The target is MazG nucleotide pyrophosphohydrolase from Lactobacillaceae.

Target sequence: MSKVHNLEQDGSNKNLQVDQQTSPQYQAVLQKLRDFRENQGWSKHHNLKDLGLSLDLEAAEVLEIFQWKKEEQPLTKEQRIHLEEELADVLTYTFFMCDQLNLDPAKLVAAKTKINNERSWDN

Starting binder sequence: SNLTPAEEQRIALEQIVAKHEGIIAGLKEELKNLSPEATDRRAWLEDNLRRAKKARSTAASMI

This is the structural model for those sequences.
């Protein structure tokens, strides 16, 4: 019937209440990412399940930077550069997933942070 | 909880290992069922299988 359709339409009232307008700065970055994706031929792997796997594996590569590092030691220059590159990759797949869901990632985080603060207050 | 920070970290790493063992199993199953003609999908899956095995190995090494 139309139950799933109604849930999608009603999700904003129960969900994070995210402003659906995306910022010009985010849109400019997103367009560069879409162009890069097309030039690399990656469009056939950009369903949410495949993107979720890619996001997980990029996060695992962030962890790899710390595999042999003791917490007390500062990052080397090479580790810092590698960390910046992997964080960019994590953000890239997050942005692709947000794009498919028509979400601005900064607004998404802001909305979730508001809810988290309210839950901590209620405890 | 009665867990020390070190014990909490070990448990988290064990959960990461278990998660990637599940991902590896799922990728192997998809590869097993993939038609011979899906060469681009096969290449993508094989690369991600290699990456998932590395992720498991990384987390396991930190336990």

All structures and binding effects here are computed estimates that only experiments could confirm.

The first mutant carried W44N in the binder's second helix, and predicted affinity fell. The tryptophan had rested against the target's H45, D50 and L53, whereas the mutant could not be placed on the target with confidence. A small polar amide probably could not replace the broad ring. The starting design remained the parent, the design on which further swaps were made.

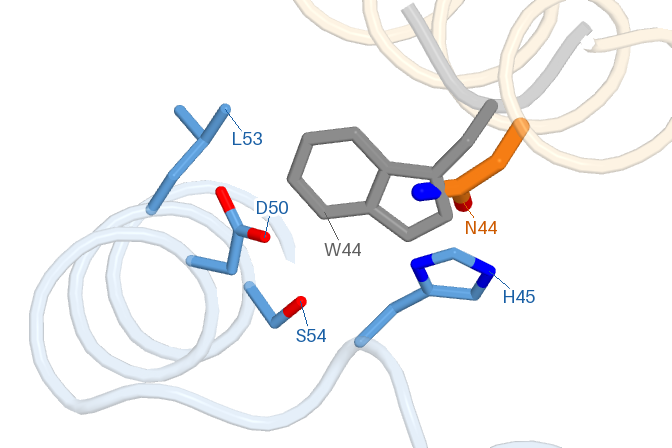
W44N near the target's H45, D50, L53 and S54, with the old side chain gray, the new one orange and target residues blue. The close-ups each come from a single predicted structure, whose polar contacts are dashed; the text goes by what most predictions agree on, which may be fewer bonds.

T58I, farther along that helix, left predicted binding about the same. Isoleucine kept threonine's contacts with the target's E64 and Q67 and also reached its L63, while the binder's L27 met the target's L53. The extra contact brought no clear benefit, and the swap was not kept.

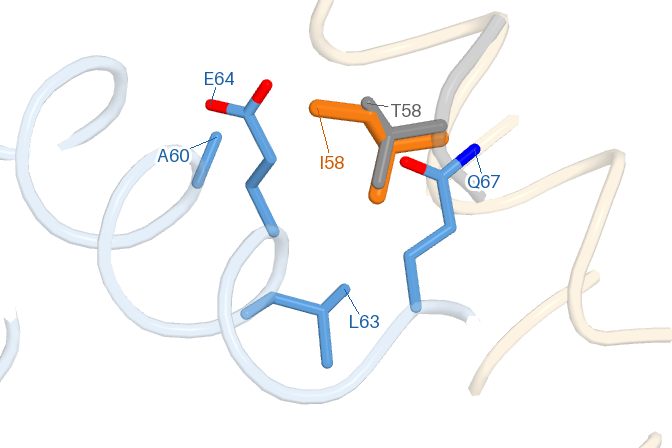
T58I beside the target's A60, L63, E64 and Q67.

With N48K and T58V together, predicted affinity rose. Lysine lay against the target's L53 and L57, as asparagine had, and valine retained the contacts with its E64 and Q67. Lysine's longer hydrocarbon stem may suit the leucines, and valine trades a hydroxyl for a more easily buried methyl, but neither swap could be credited alone. This mutant became the parent.

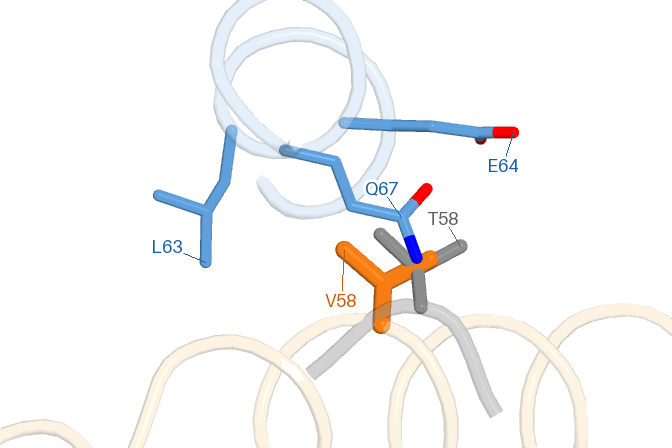
T58V beside the target's L63, E64 and Q67.

Combining D40E, R41E and A52K made predicted binding much weaker. In the parent, D40 had formed a salt bridge with the target's K44, R41 had formed one with its D50, and A52 had grazed its L57. The mutant had no reliable docked position. Reversing the charge facing D50 was one plausible cause, though the other swaps may have contributed.

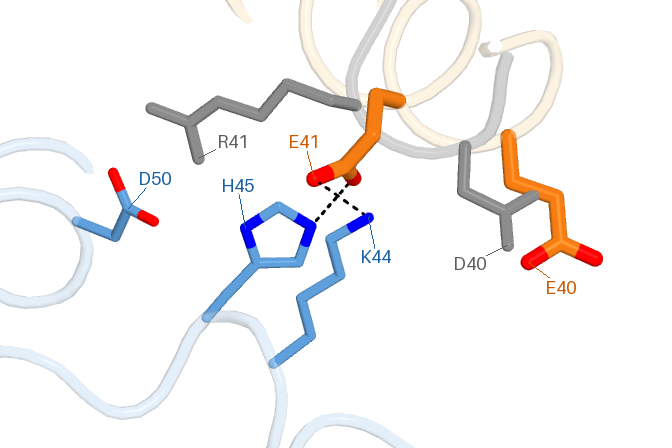
R41E and D40E with the target's K44, H45 and D50.

Predicted affinity hardly moved with R51K. Arginine had lain along the target's L57 and formed salt bridges with its E58 and E61, while lysine only brushed these residues. Retaining a positive charge near the glutamates may have been enough. The parent kept its arginine.

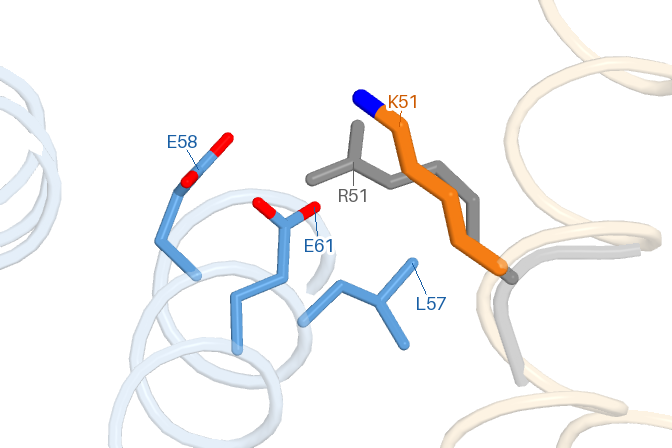
R51K near the target's L57, E58 and E61.

A38D, in the loop between the binder's helices, strengthened predicted binding. Neither alanine nor aspartate made lasting contact with the target, but the binder's R41 gained a hydrogen bond to the target's H45. The effect may therefore have been indirect, through the positioning of the nearby helix. The swap was carried forward.

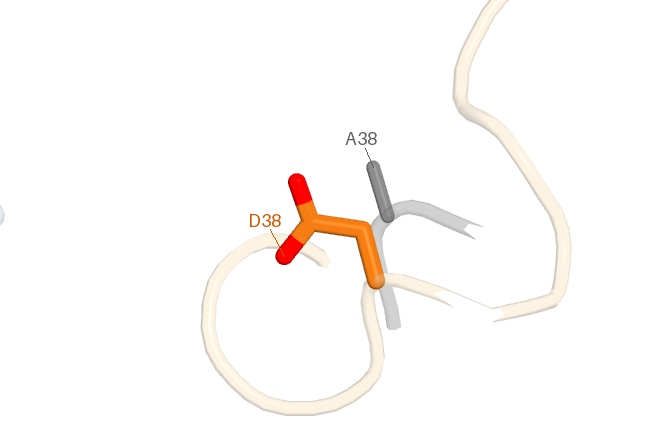
A38D, with no target residue close enough to be drawn.

The next mutant paired R41M with K54M, and predicted affinity fell sharply. M41 still touched the target's H45 but lost arginine's hydrogen bond to it and the salt bridge to its D50. M54 only skimmed the target's E64, with which lysine had made close contact and a salt bridge. Removing two positive charges from an acidic surface probably hurt, although their shares could not be separated.

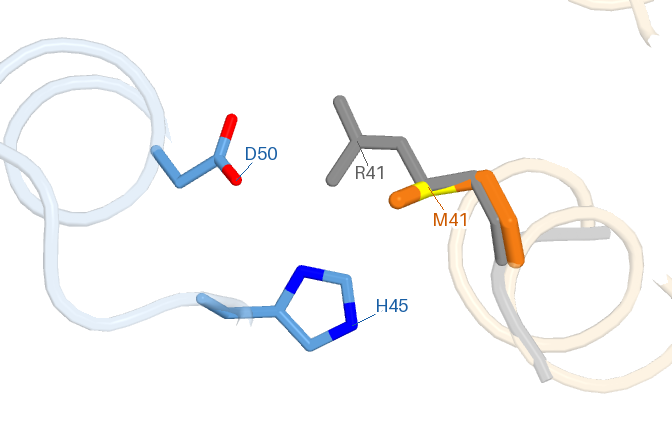
R41M beside the target's H45 and D50.

K19R, K48R and R51F together also gave much weaker predicted binding. In the first helix, R19 lost lysine's salt bridge to the target's D56. R48 stayed against the target's L53 and L57 and added a hydrogen bond to its S54, and the binder's K54 gained a salt bridge to the target's E61. F51 touched E61 but lacked arginine's salt bridges and its contact with L57, losses that may have outweighed the gains.

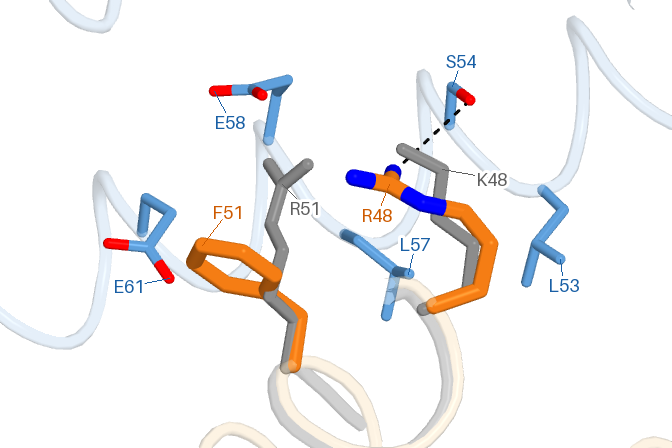
K48R and R51F with the target's L53, S54, L57, E58 and E61.

W44Q lowered predicted affinity steeply. Glutamine reached the target's H45 but no longer its D50 or L53. The binder's R41 also lost its hydrogen bond to H45, and its K54 lost close packing against the target's E64. Together with W44N, this suggested that the large ring helped seat the whole helix.

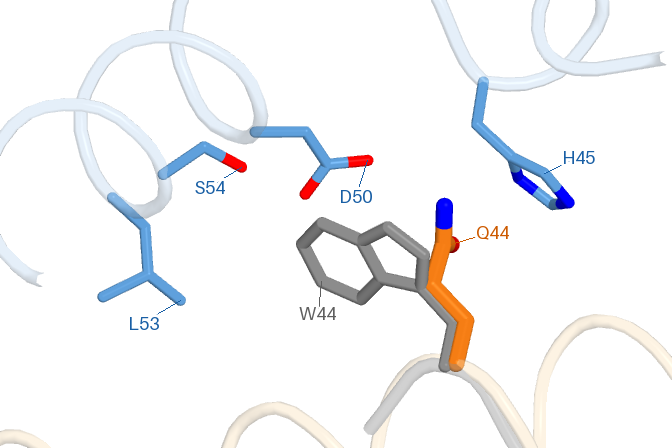
W44Q near the target's H45, D50, L53 and S54.

Predicted binding was far weaker with K19F and R51L. Phenylalanine gave up the salt bridge to the target's D56 and found no steady partner. Leucine preserved the contact with the target's L57 but could not pair with its E58 and E61. Both swaps removed a positive charge, so this mutant could not show which mattered more.

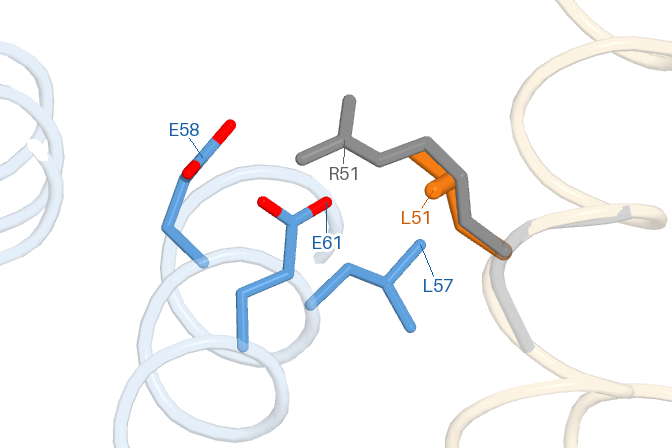
R51L beside the target's L57, E58 and E61.

V58E with M62G, near the binder's C-terminus, caused a large fall in predicted affinity. Valine had touched the target's E64 and Q67, and methionine its L63 and Q67, but the mutant's placement was uncertain. Glutamate may have been repelled by E64, while glycine removed a hydrophobic side chain and tends to loosen helices.

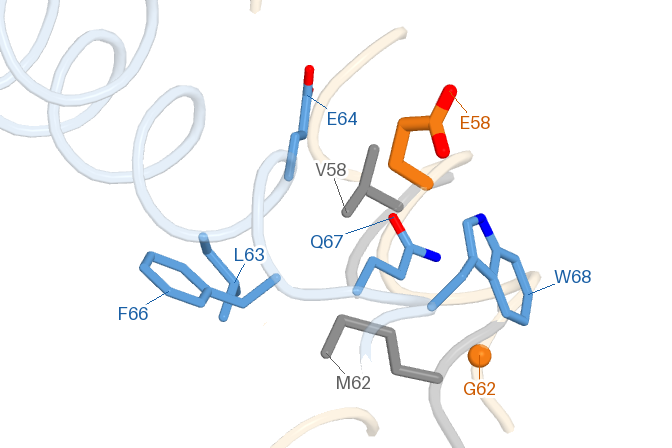
V58E and M62G with the target's L63, E64, F66, Q67 and W68.

A mutant carrying L3M, Q9R and R41T showed stronger predicted binding. Binder positions 3 and 9 had no steady target contact before or after. Threonine exchanged arginine's bonds to the target's H45 and D50 for a hydrogen bond to its K44, and the binder's D38 replaced D40 as the salt-bridge partner of K44. No swap was isolated, but the bridge to D50 was evidently dispensable in this setting. All three passed into the new parent.

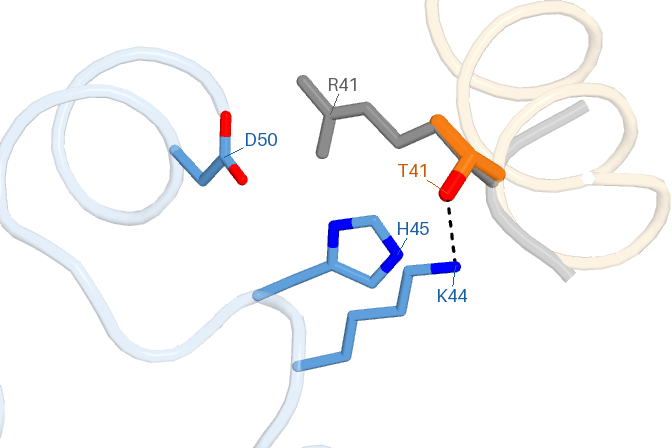
R41T beside the target's K44, H45 and D50.

With A55K, predicted affinity dropped sharply. The alanine had made only glancing contact with the target's A60, and the mutant yielded no trustworthy model of the complex. Lysine probably needed more room than this spot offered, even with acidic target residues nearby.

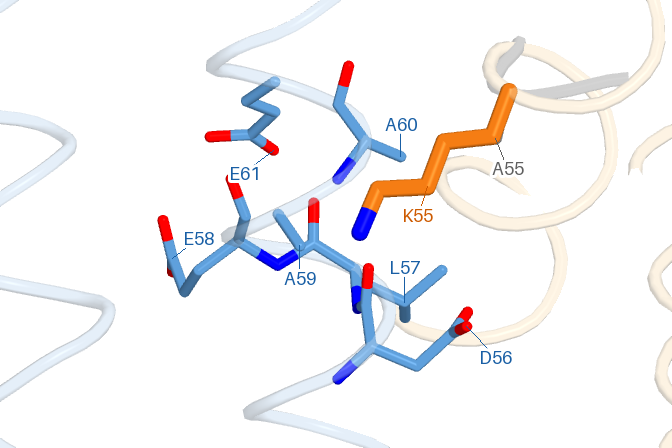
A55K laid onto the earlier design's pose, near the target's D56, L57, E58, A60 and E61.

L13M, K54N and A55W together left predicted binding much weaker. L13 had lightly touched the target's L63, K54 had paired with its E64, and A55 had sat near its A60. Again the binder could not be docked reliably. Crowding at position 55 would agree with A55K, but removing the charge at 54 or changing L13 could also have mattered.

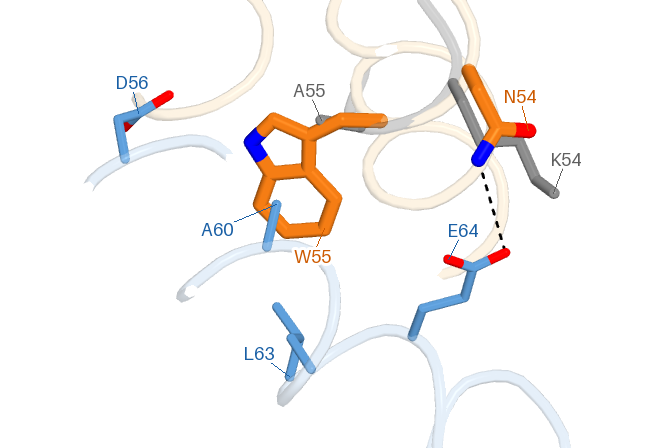
A55W and K54N with the target's D56, A60, L63 and E64.

R51V on its own produced a steep fall in predicted affinity. Valine still met the target's L57, but the salt bridges to its E58 and E61 were gone. Since lysine had been tolerated, while the phenylalanine and leucine mutants had fared badly, the position appeared to need a long, positively charged side chain.

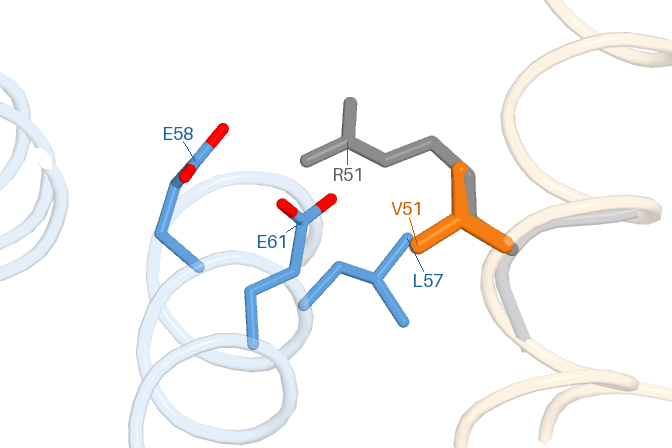
R51V beside the target's L57, E58 and E61.

R9I, in the binder's first helix, weakened predicted binding. Neither residue held a steady contact with the target, so the contacts did not explain the result. Arginine may have offered longer-range attraction to the acidic target or better helix stability, and it was retained.

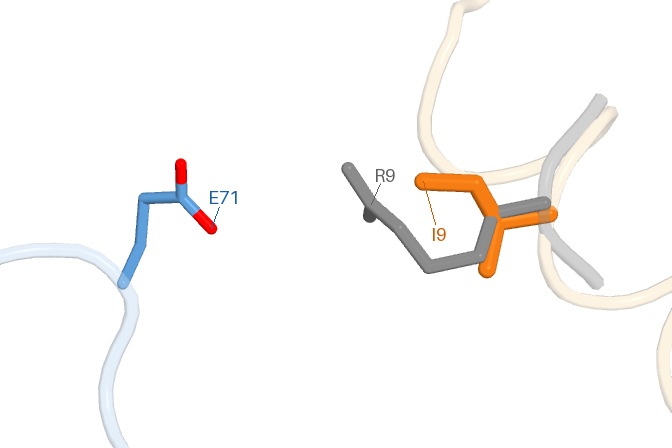
R9I with the target's E71.

K19E raised predicted affinity. Lysine's salt bridge to the target's D56 disappeared, and glutamate made no steady contact in its place, so the contacts did not account for the gain. The result did suggest that losing this bridge had not been the main problem in the K19R and K19F mutants, both of which also replaced R51. The swap was kept.

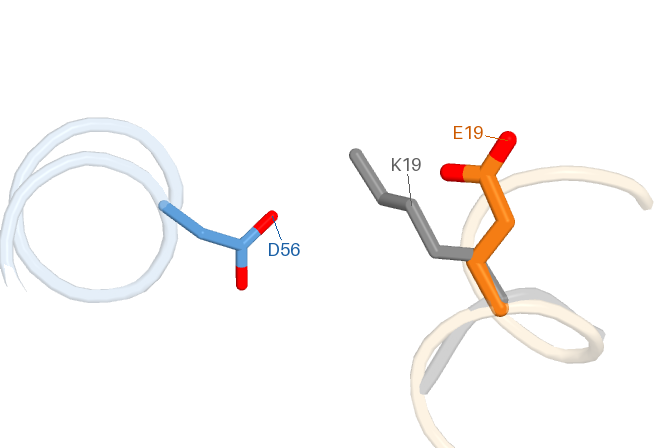
K19E with the target's D56.

That mutant was the best design overall, carrying L3M, Q9R, K19E, A38D, R41T, N48K and T58V. Its predicted binding was much stronger than the starting design's, and its interface was modelled with confidence.

Final binder sequence: SNMTPAEERRIALEQIVAEHEGIIAGLKEELKNLSPEDTDTRAWLEDKLRRAKKARSVAASMI

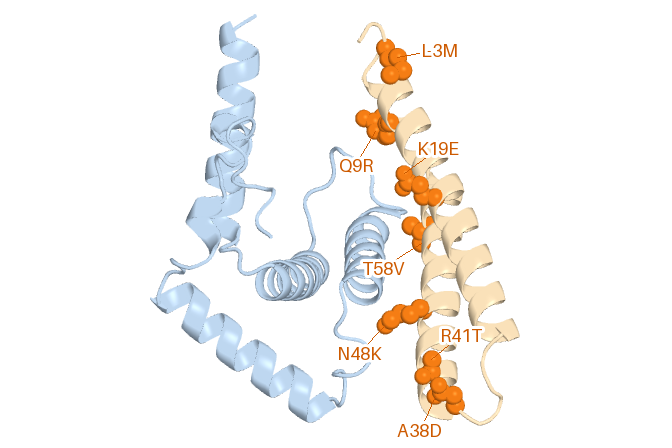
The final complex, with the target pale blue, the binder pale orange and side chains that differ from the start as orange spheres.

The predictions favored a binder whose second helix lay along the target's mix of leucines and acidic residues. The clearest preferences were for the large ring of W44 against the target's H45, D50 and L53, a long positive side chain at 51 facing its E58 and E61, and a small residue at 55 near its A60. With less direct evidence, they favored K48 over the target's L53 and L57, K54 paired with its E64, and nonpolar V58 and M62 along its L63, E64 and Q67. The binder's H20 and S61, never varied, supplied hydrogen bonds to the target's D56 and Q67, with S61 also touching its W68. Outside the core interface, D38, R9 and E19 were preferred.

The changes to avoid were polar amides at 44, loss of charge at 51 and bulk at 55, and probably also a neutral residue at 54, an acid at 58 or glycine at 62. Salt bridges differed in value: predicted affinity rose in mutants that gave up those to the target's D50 and D56, but fell whenever the positive charge facing its E58 and E61 was removed.